Shaping a minibinder for an RNA polymerase sigma70 factor

An arginine stands out from a helix of our target, carrying a positive charge right beside a strip of leucine and valine. What should a binder offer a surface that is both charged and oily? The target is an RNA polymerase sigma70 factor from Actinomycetota, and the binder is a helical miniprotein of 67 residues. Every structure and every change in binding here comes from computation, with nothing measured.

The target sequence: MLADFDPVLASARRGSPEAFQALYADLVRPVAAYLRGKGVPDVEDLTSEVFLAVFTGLERFSGGQAEFRSWVFTIAHRRVVDHWRRASRTPGTAEYDADDDTRTAPSAEDEALVDLGSARVHELLAGLTPDQRDVLLLRVVADLTVEQAAEVVGKPAGAVKALQRRGLAALRRLVEAEGVPL

The starting binder: SLEEPYKAQIRTFKILIRALSKLYRMVEEEDDDGADRREMLDDFAFLLRVTRRAKRRAERLYRRARQ

Predicted structure:
């Protein structure tokens, strides 16, 4: 969260690269973490697409910092939906399995971090329904309220609360059943 | 180096603990049904406990890798 959001937004609308960089720096890690939790393969490319869409739509955005955060994650959510919609139209795409660690490797240090932490997180997240996973990522990683998460996923707030409750219960059961800490 | 994976794990667990703790407080303050709220808070407390344990384990392994 930025302490001076309103003047930063106004400056970014006027084309200030420094002001847009401040908006980007505030949200890039949460957005990337959300996309990674959704299991998309090209997190960095999709993150760039999200912020390109933010930049090109910035003139038309109105609202405070909470609405801006919700808007950015709405864009991210839509990019994930579109990504998986396109993937389902391309025949021959292998079923994605979060337990399958045959990923394209970046640096050795990055690979070790992603494999160890990411494999366990991916396993737990894969045990959730897609809707449960989405709501928990928006609440935990994106730091959205129930109402903001409801707006992002296009569901009533009551449904989001129920998905959160069921998702938490499912995570607990998966952690308890495996007997191995994160 | 041998200690770098554990250092990155520790950073991840610190972020998760902070996020889960914040969410615990938000749920604690919501005007939910008392039973559903209690169940969610119990599950958050469990996940926090497990994540803190994982962080302590990563810290021990990090220290051993530096020796």
């Amino acid at each position: 969260m930025l302490a001076d959001f309103d003047p930063v937004l106004a400056s970014a609308r006027r084309g200030s690269p420094e002001a847009f960089q401040a908006l980007y720096a505030d949200l890039v890690r949460p957005v990337a973490a959300y996309l990674r939790g959704k299991g998309v393969p090209d997190v960095e490319d999709l993150t760039s697409e999200v912020f390109l869409a933010v930049f090109t739509g910035l003139e038309r955005f109105s609202g405070g910092q909470a609405e801006f955060r919700s808007w950015v994650f709405t864009i991210a959510h839509r990019r994930v939906v579109d990504h998986w919609r396109r993937a389902s139209r391309t025949p021959g795409t292998a079923e994605y399995d979060a337990d399958d660690d045959t990923r394209t490797a970046p640096s050795a240090e990055d690979e070790a971090l992603v494999d160890l932490g990411s494999a366990r997180v991916h396993e737990l997240l894969a045990g959730l329904t897609p809707d449960q996973r989405d709501v928990l990522l928006l609440r935990v990683v994106a730091d959205l309220t129930v109402e903001q998460a409801a707006e992002v996923v296009g569901k009533p707030a009551g449904a989001v609360k129920a998905l959160q409750r069921r998702g938490l219960a499912a995570l607990r059961r998966l952690v308890e059943a495996e007997g191995v800490p994160l | 180096s041998l200690e770098e994976p554990y250092k990155a794990q520790i950073r991840t667990f610190k972020i998760l603990i902070r996020a889960l703790s914040k969410l615990y407080r938000m749920v604690e303050e919501e005007d939910d049904d008392g039973a559903d709220r209690r169940e969610m808070l119990d599950d958050f407390a469990f996940l926090l406990r497990v994540t803190r344990r994982a962080k302590r384990r990563a810290e021990r392994l990090y220290r051993r890798a530096r020796q």

That arginine is the target's Arg172, and the binder's second helix meets it with Asp43 and Phe46. Along the same helix, Met40, Phe44, Leu47 and Val50 cover the target's Leu168, Leu171 and Val175. The binder's first helix lies against target Arg139, Val140, Asp143 and Thr145, and the connecting loop reaches target Lys161. We compare each mutant with the parent sequence, meaning the best design so far, and carry a replacement forward only if it improves predicted binding.

Does changing the binder's aspartate 36 to isoleucine make it hold the target more tightly? Seemingly not; its predicted grip stays similar. Asp36, on the second helix, rests against target Arg165 and forms a salt bridge with it, whereas isoleucine only grazes that arginine. This charge pair appears dispensable.

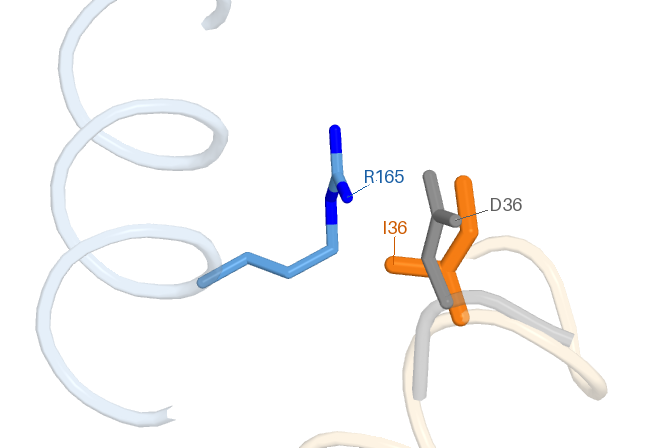
Aspartate 36 to isoleucine beside target Arg165, with the old side chain gray, the new one orange and the target's residues blue. The close-ups each come from a single predicted structure, whose polar contacts are dashed; a bond that most other predictions lack is treated as absent in the text.

Would we anticipate weaker predicted binding from alanine 8 to lysine? No, comparable binding is expected. Ala8, on the first helix, has no lasting contact with the target. Lysine just reaches target Asp115, but so light a touch seems to add little, even between opposite charges.

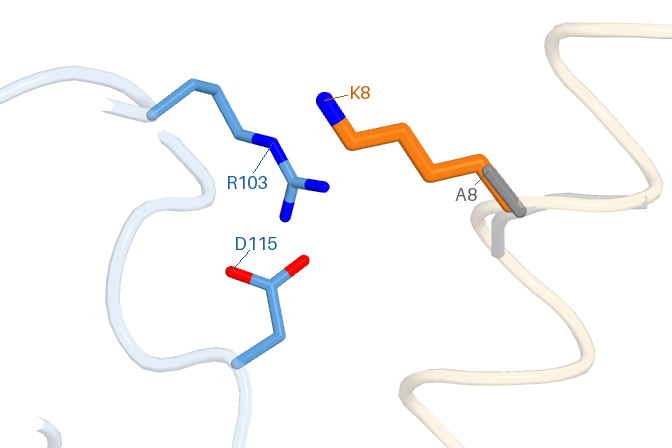
Alanine 8 to lysine near target Arg103 and Asp115, with the old binder laid onto the new pose.

Is aspartate 43 to serine likely to harm binding? Yes, it is predicted to be harmful. Asp43 lies against target Leu168 and Arg172 and pairs with the arginine's charge. Serine, shorter and neutral, scarcely reaches Arg172. The binder shifts, and its Leu47 takes over from Phe46 against target Val175. The lost salt bridge is a plausible cause.

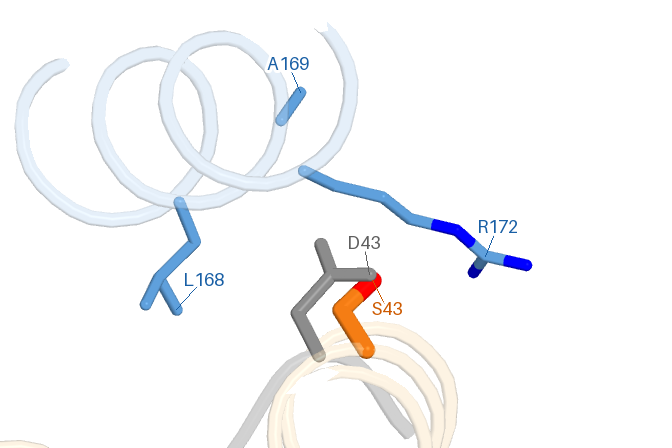
Aspartate 43 to serine, with target Leu168, Ala169 and Arg172.

Does the valine 50 to methionine mutant cling more tightly? Apparently not; its modelled hold is much the same. Both side chains sit against target Val175, and methionine exchanges target Leu182 for Pro181. That looks like an even trade of nonpolar contacts.

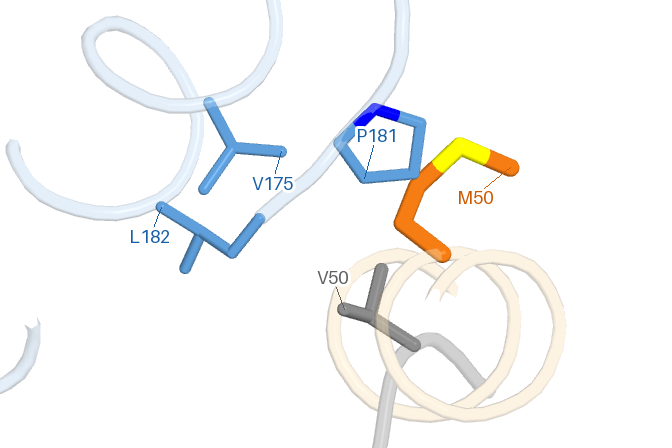
Valine 50 to methionine among target Val175, Pro181 and Leu182.

Is the aspartate 43 to alanine mutant expected to bind less well than the parent sequence? Yes, far weaker binding is predicted. The mutant finds no reliable placement on the target, so we have no new contacts to read. Presumably a methyl group cannot stand in for the carboxylate that pairs with target Arg172.

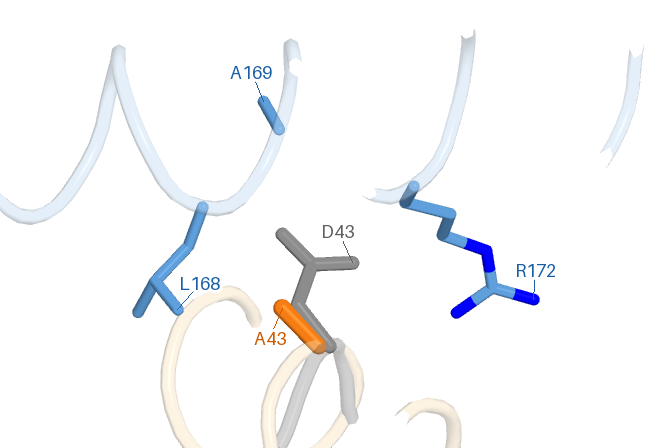
Aspartate 43 to alanine, laid onto the earlier design's pose beside target Leu168, Ala169 and Arg172.

Is binding likely to suffer from aspartate 43 to methionine? Yes, the predicted harm is large. Again it is uncertain where the binder would sit. Methionine has the length and oily surface to meet target Leu168, which suggests that packing alone cannot make up for the missing charge.

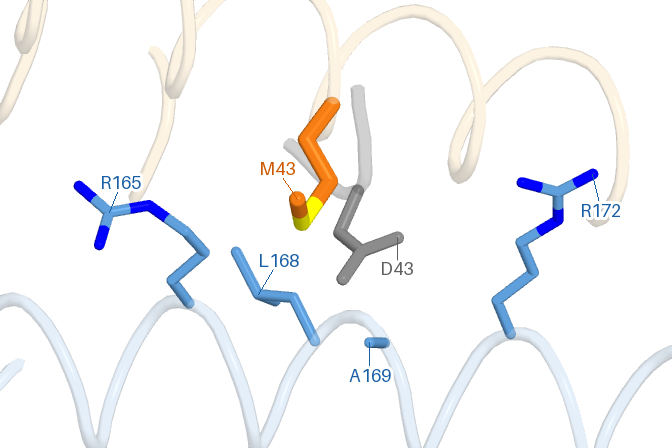
Aspartate 43 to methionine, with target Arg165, Leu168, Ala169 and Arg172.

Does leucine 47 to phenylalanine tighten the hold? Seemingly not; the computed grip is similar. Leucine touches target Leu171, and the larger ring also reaches Leu168 and Arg172. Farther along, however, binder Val50 leaves target Val175 and binder Ala54 leaves target Leu182, so the gains and losses may cancel.

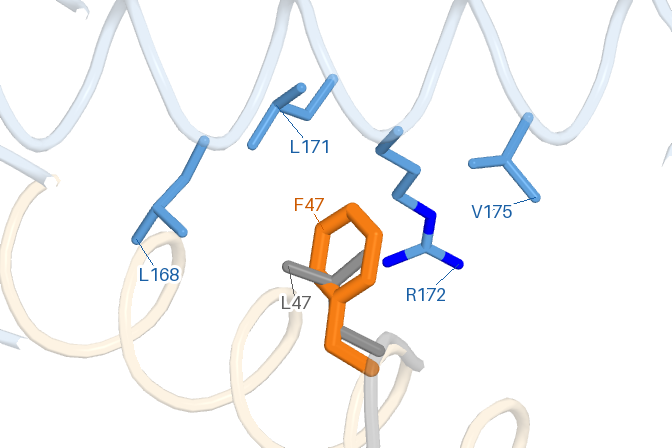
Leucine 47 to phenylalanine among target Leu168, Leu171, Arg172 and Val175.

Would we anticipate poorer modelled binding from aspartate 42 to asparagine? Yes, weaker binding is predicted. Either residue at this second-helix position only brushes target Arg172, yet the binder moves. Its Lys22 gains a hydrogen bond to the backbone of target Val140, its Met26 replaces Leu23 against target Arg139, and its Leu47 meets target Val175. Since asparagine keeps the shape but removes the charge, we can infer that a negative charge near Arg172 helps even without close contact.

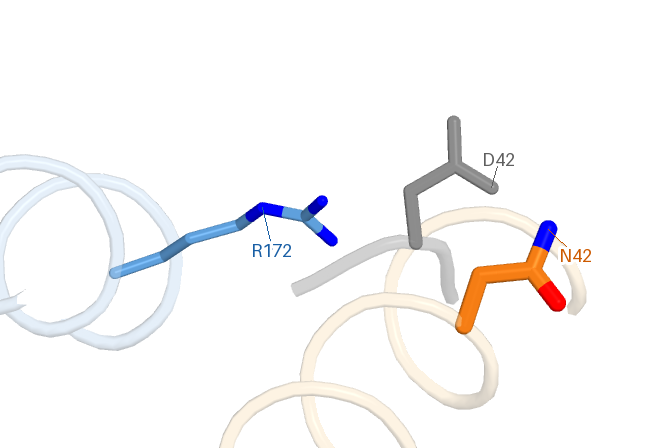
Aspartate 42 to asparagine beside target Arg172.

Is isoleucine 15 to tyrosine likely to hurt binding? No, it is predicted to help, and Tyr15 joins the parent sequence. Isoleucine at this first-helix position makes no consistent target contact, and tyrosine only skims target Val141. A longer aromatic side chain may suit the edge of the site, but this faint contact does not really explain the gain.

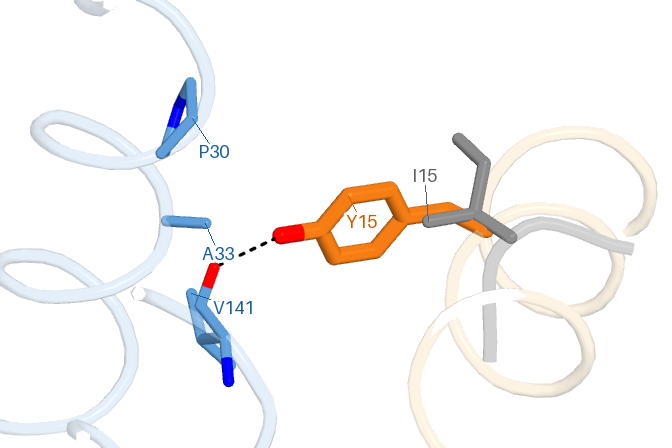
Isoleucine 15 to tyrosine near target Pro30, Ala33 and Val141.

Does the tyrosine 15 to valine mutant hold on more firmly? Seemingly not; its predicted grip loosens. Valine settles against target Asp115 instead of Val141, and binder Leu20 loses touch with target Val140. Valine and isoleucine both branch close to the backbone and both trail tyrosine, so reach or ring shape may matter here.

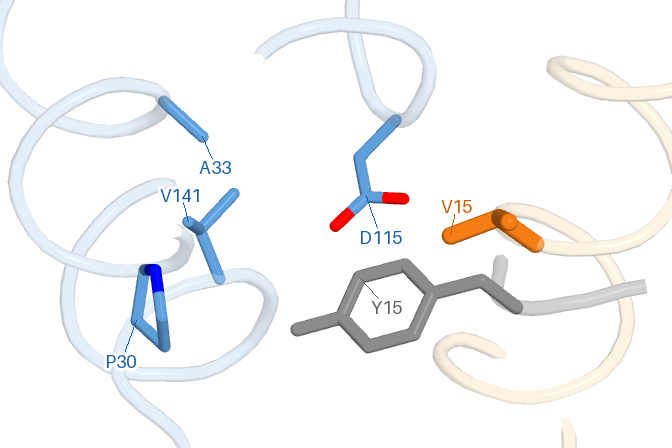
Tyrosine 15 to valine, with target Pro30, Ala33, Asp115 and Val141.

Should we expect tyrosine 6 to leucine to weaken binding? No, comparable binding is expected. Neither residue, early in the first helix, stays in contact with the target. Binder Ala19 and Leu20 come away from target Val140 without evident cost, which cautions us against blaming Leu20 for the previous result.

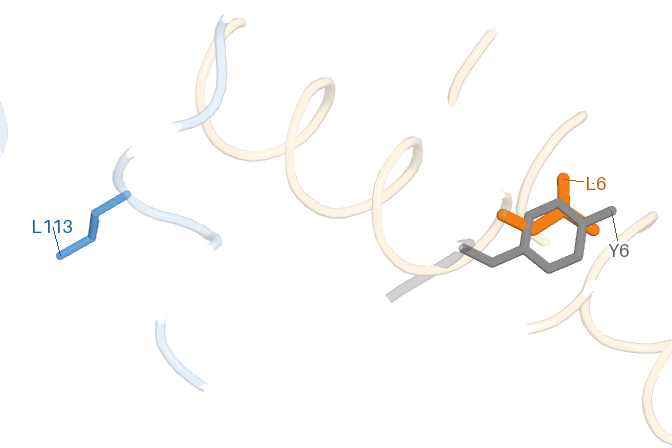
Tyrosine 6 to leucine, with target Leu113.

Is phenylalanine 13 to serine likely to be damaging? No, it is predicted to be neutral. The first-helix ring lies on target Leu182. Serine gives up that contact, as does binder Thr51, while binder Gln9 gains a hydrogen bond to the same leucine's backbone. The new bond may compensate, or packing on the very end of the target chain may be worth little.

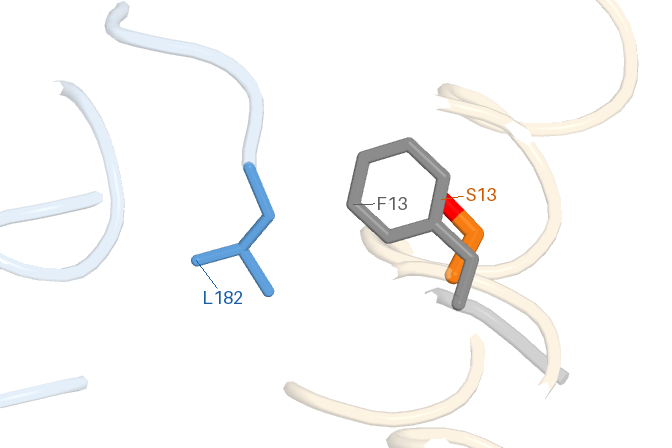
Phenylalanine 13 to serine beside target Leu182.

Does alanine 19 to lysine give a tighter hold? Seemingly yes; predicted binding improves, and Lys19 joins Tyr15 in the parent sequence. Alanine, on the first helix, touches only target Val140. Lysine stretches along target Val140 and Val141, donates a hydrogen bond to the Val141 backbone and forms a salt bridge with target Asp143. Both parts of the side chain appear useful, with the hydrocarbon stem on the valines and the charged tip among oxygens.

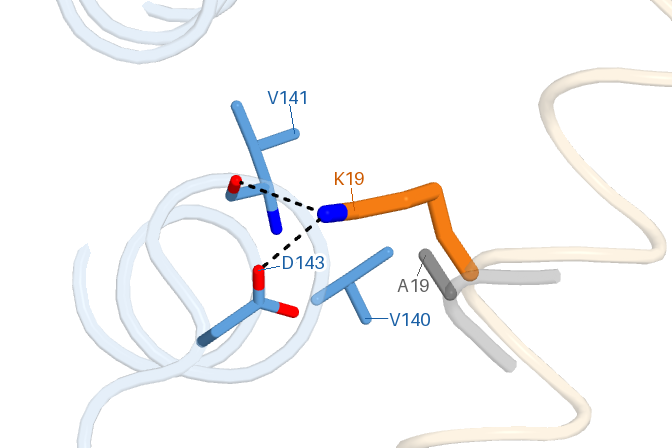
Alanine 19 to lysine, with target Val140, Val141 and Asp143.

Is the aspartate 43 to tyrosine mutant expected to bind less well than this parent sequence? Yes, much weaker binding is predicted. In the parent, aspartate still touches target Leu168 and pairs with Arg172, whereas the mutant yields no trustworthy arrangement of the complex. Bulk may add to the trouble, but small replacements also fare badly, and lost charge is the common thread.

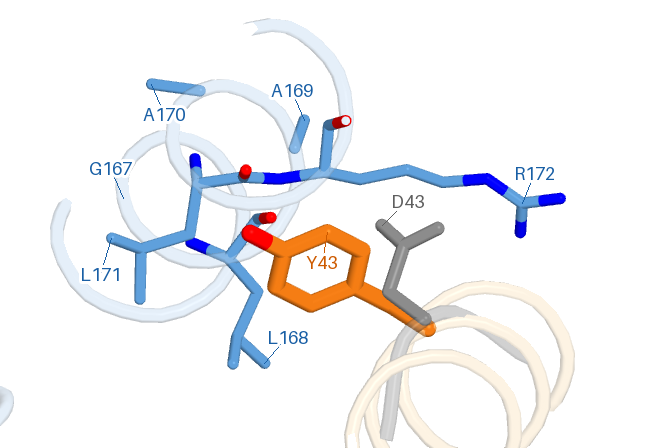
Aspartate 43 to tyrosine, laid onto the earlier design's pose beside target Gly167 through Arg172.

Is glutamate 4 to leucine likely to impair binding? No, the prediction is neutral. Near the start of the first helix, neither side chain keeps a target contact, so trading a charge for a nonpolar group probably goes unfelt at the interface.

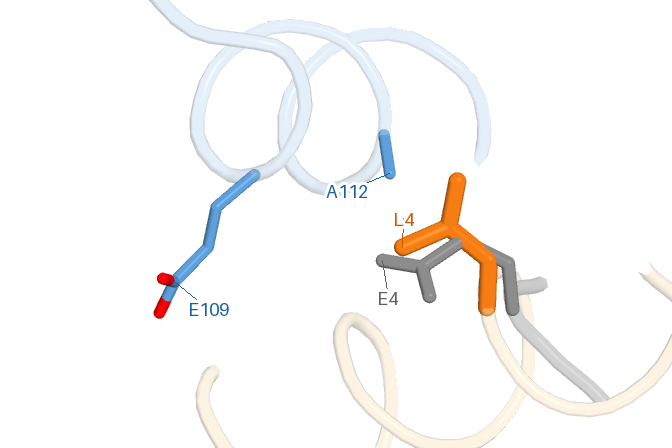
Glutamate 4 to leucine, with target Glu109 and Ala112.

Does the phenylalanine 46 to tyrosine mutant grip more tightly? Apparently not; its modelled grip stays similar. Both rings lie across target Arg172, Val175 and Glu176. The shared ring seems to provide the packing, and the added hydroxyl is simply tolerated.

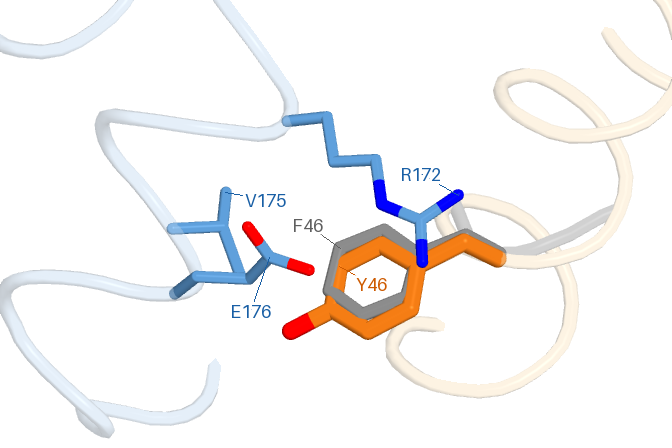
Phenylalanine 46 to tyrosine beside target Arg172, Val175 and Glu176.

Is the methionine 40 to tryptophan mutant predicted to bind less well? Yes, weaker binding is expected. Flexible methionine fits against target Gln164, Arg165 and Leu168. Tryptophan keeps Gln164 but leaves the others for target Lys161, and binder Asp36 and Glu39 no longer rest on target Arg165. The broad, rigid ring probably cannot follow the surface as methionine does.

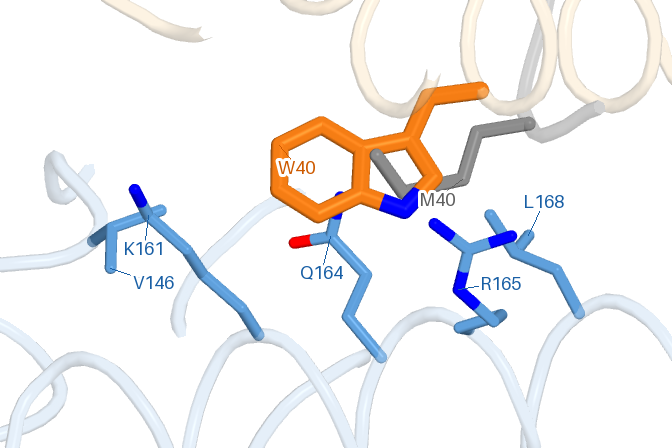
Methionine 40 to tryptophan among target Lys161, Gln164, Arg165 and Leu168.

Is aspartate 32 to tyrosine likely to harm binding? No, it is predicted to be beneficial, and Tyr32 is kept. This loop aspartate pairs with target Lys161 in the starting design, but hardly reaches it in the current parent sequence. Tyrosine lies along that lysine and forms hydrogen bonds with target Arg139 and Gln164. A ring with a polar tip apparently offers more here than a loosely placed charge.

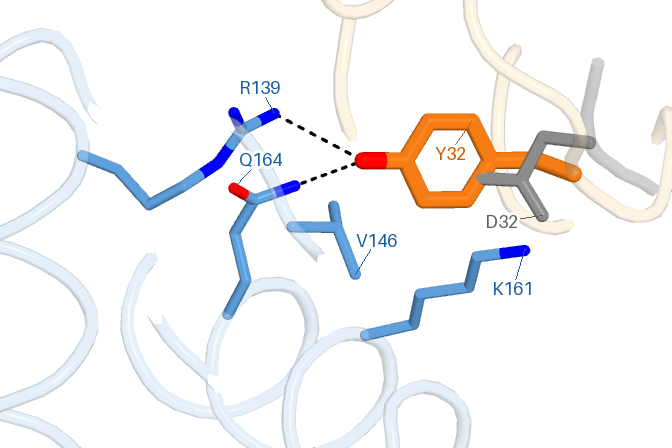
Aspartate 32 to tyrosine, with target Arg139, Val146, Lys161 and Gln164.

The best design overall combines isoleucine 15 to tyrosine, alanine 19 to lysine and aspartate 32 to tyrosine. It is predicted to bind far better than the start, and its interface is modelled with confidence.

Its sequence: SLEEPYKAQIRTFKYLIRKLSKLYRMVEEEDYDGADRREMLDDFAFLLRVTRRAKRRAERLYRRARQ

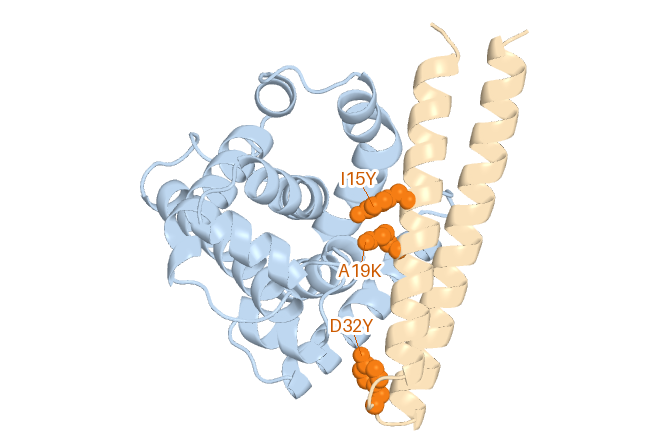
The whole final complex, with the target pale blue, the binder pale orange and the side chains that differ from the start as orange spheres.

So what does this target want from a binder? Above all, the predictions favor negative charge facing target Arg172. Binder Asp43 supplies the salt bridge, and Asp42 appears to help from nearby. Around them, the modelled interface covers the target's nonpolar strip with flexible Met40, Phe44, an aromatic ring at 46 and hydrophobic side chains at 47 and 50, with some freedom of choice at those last three positions.

Elsewhere on the binder, the predictions favor lysine at 19 to span target Val140, Val141 and Asp143, tyrosine at 32 to link target Arg139, Lys161 and Gln164, and tyrosine at 15 for less clear reasons. Binder positions 4, 6, 8, 13 and 36 each tolerate the one replacement tried. The choices to avoid, as predicted, are valine or isoleucine at 15, tryptophan at 40, asparagine at 42 and, most of all, an uncharged side chain at 43.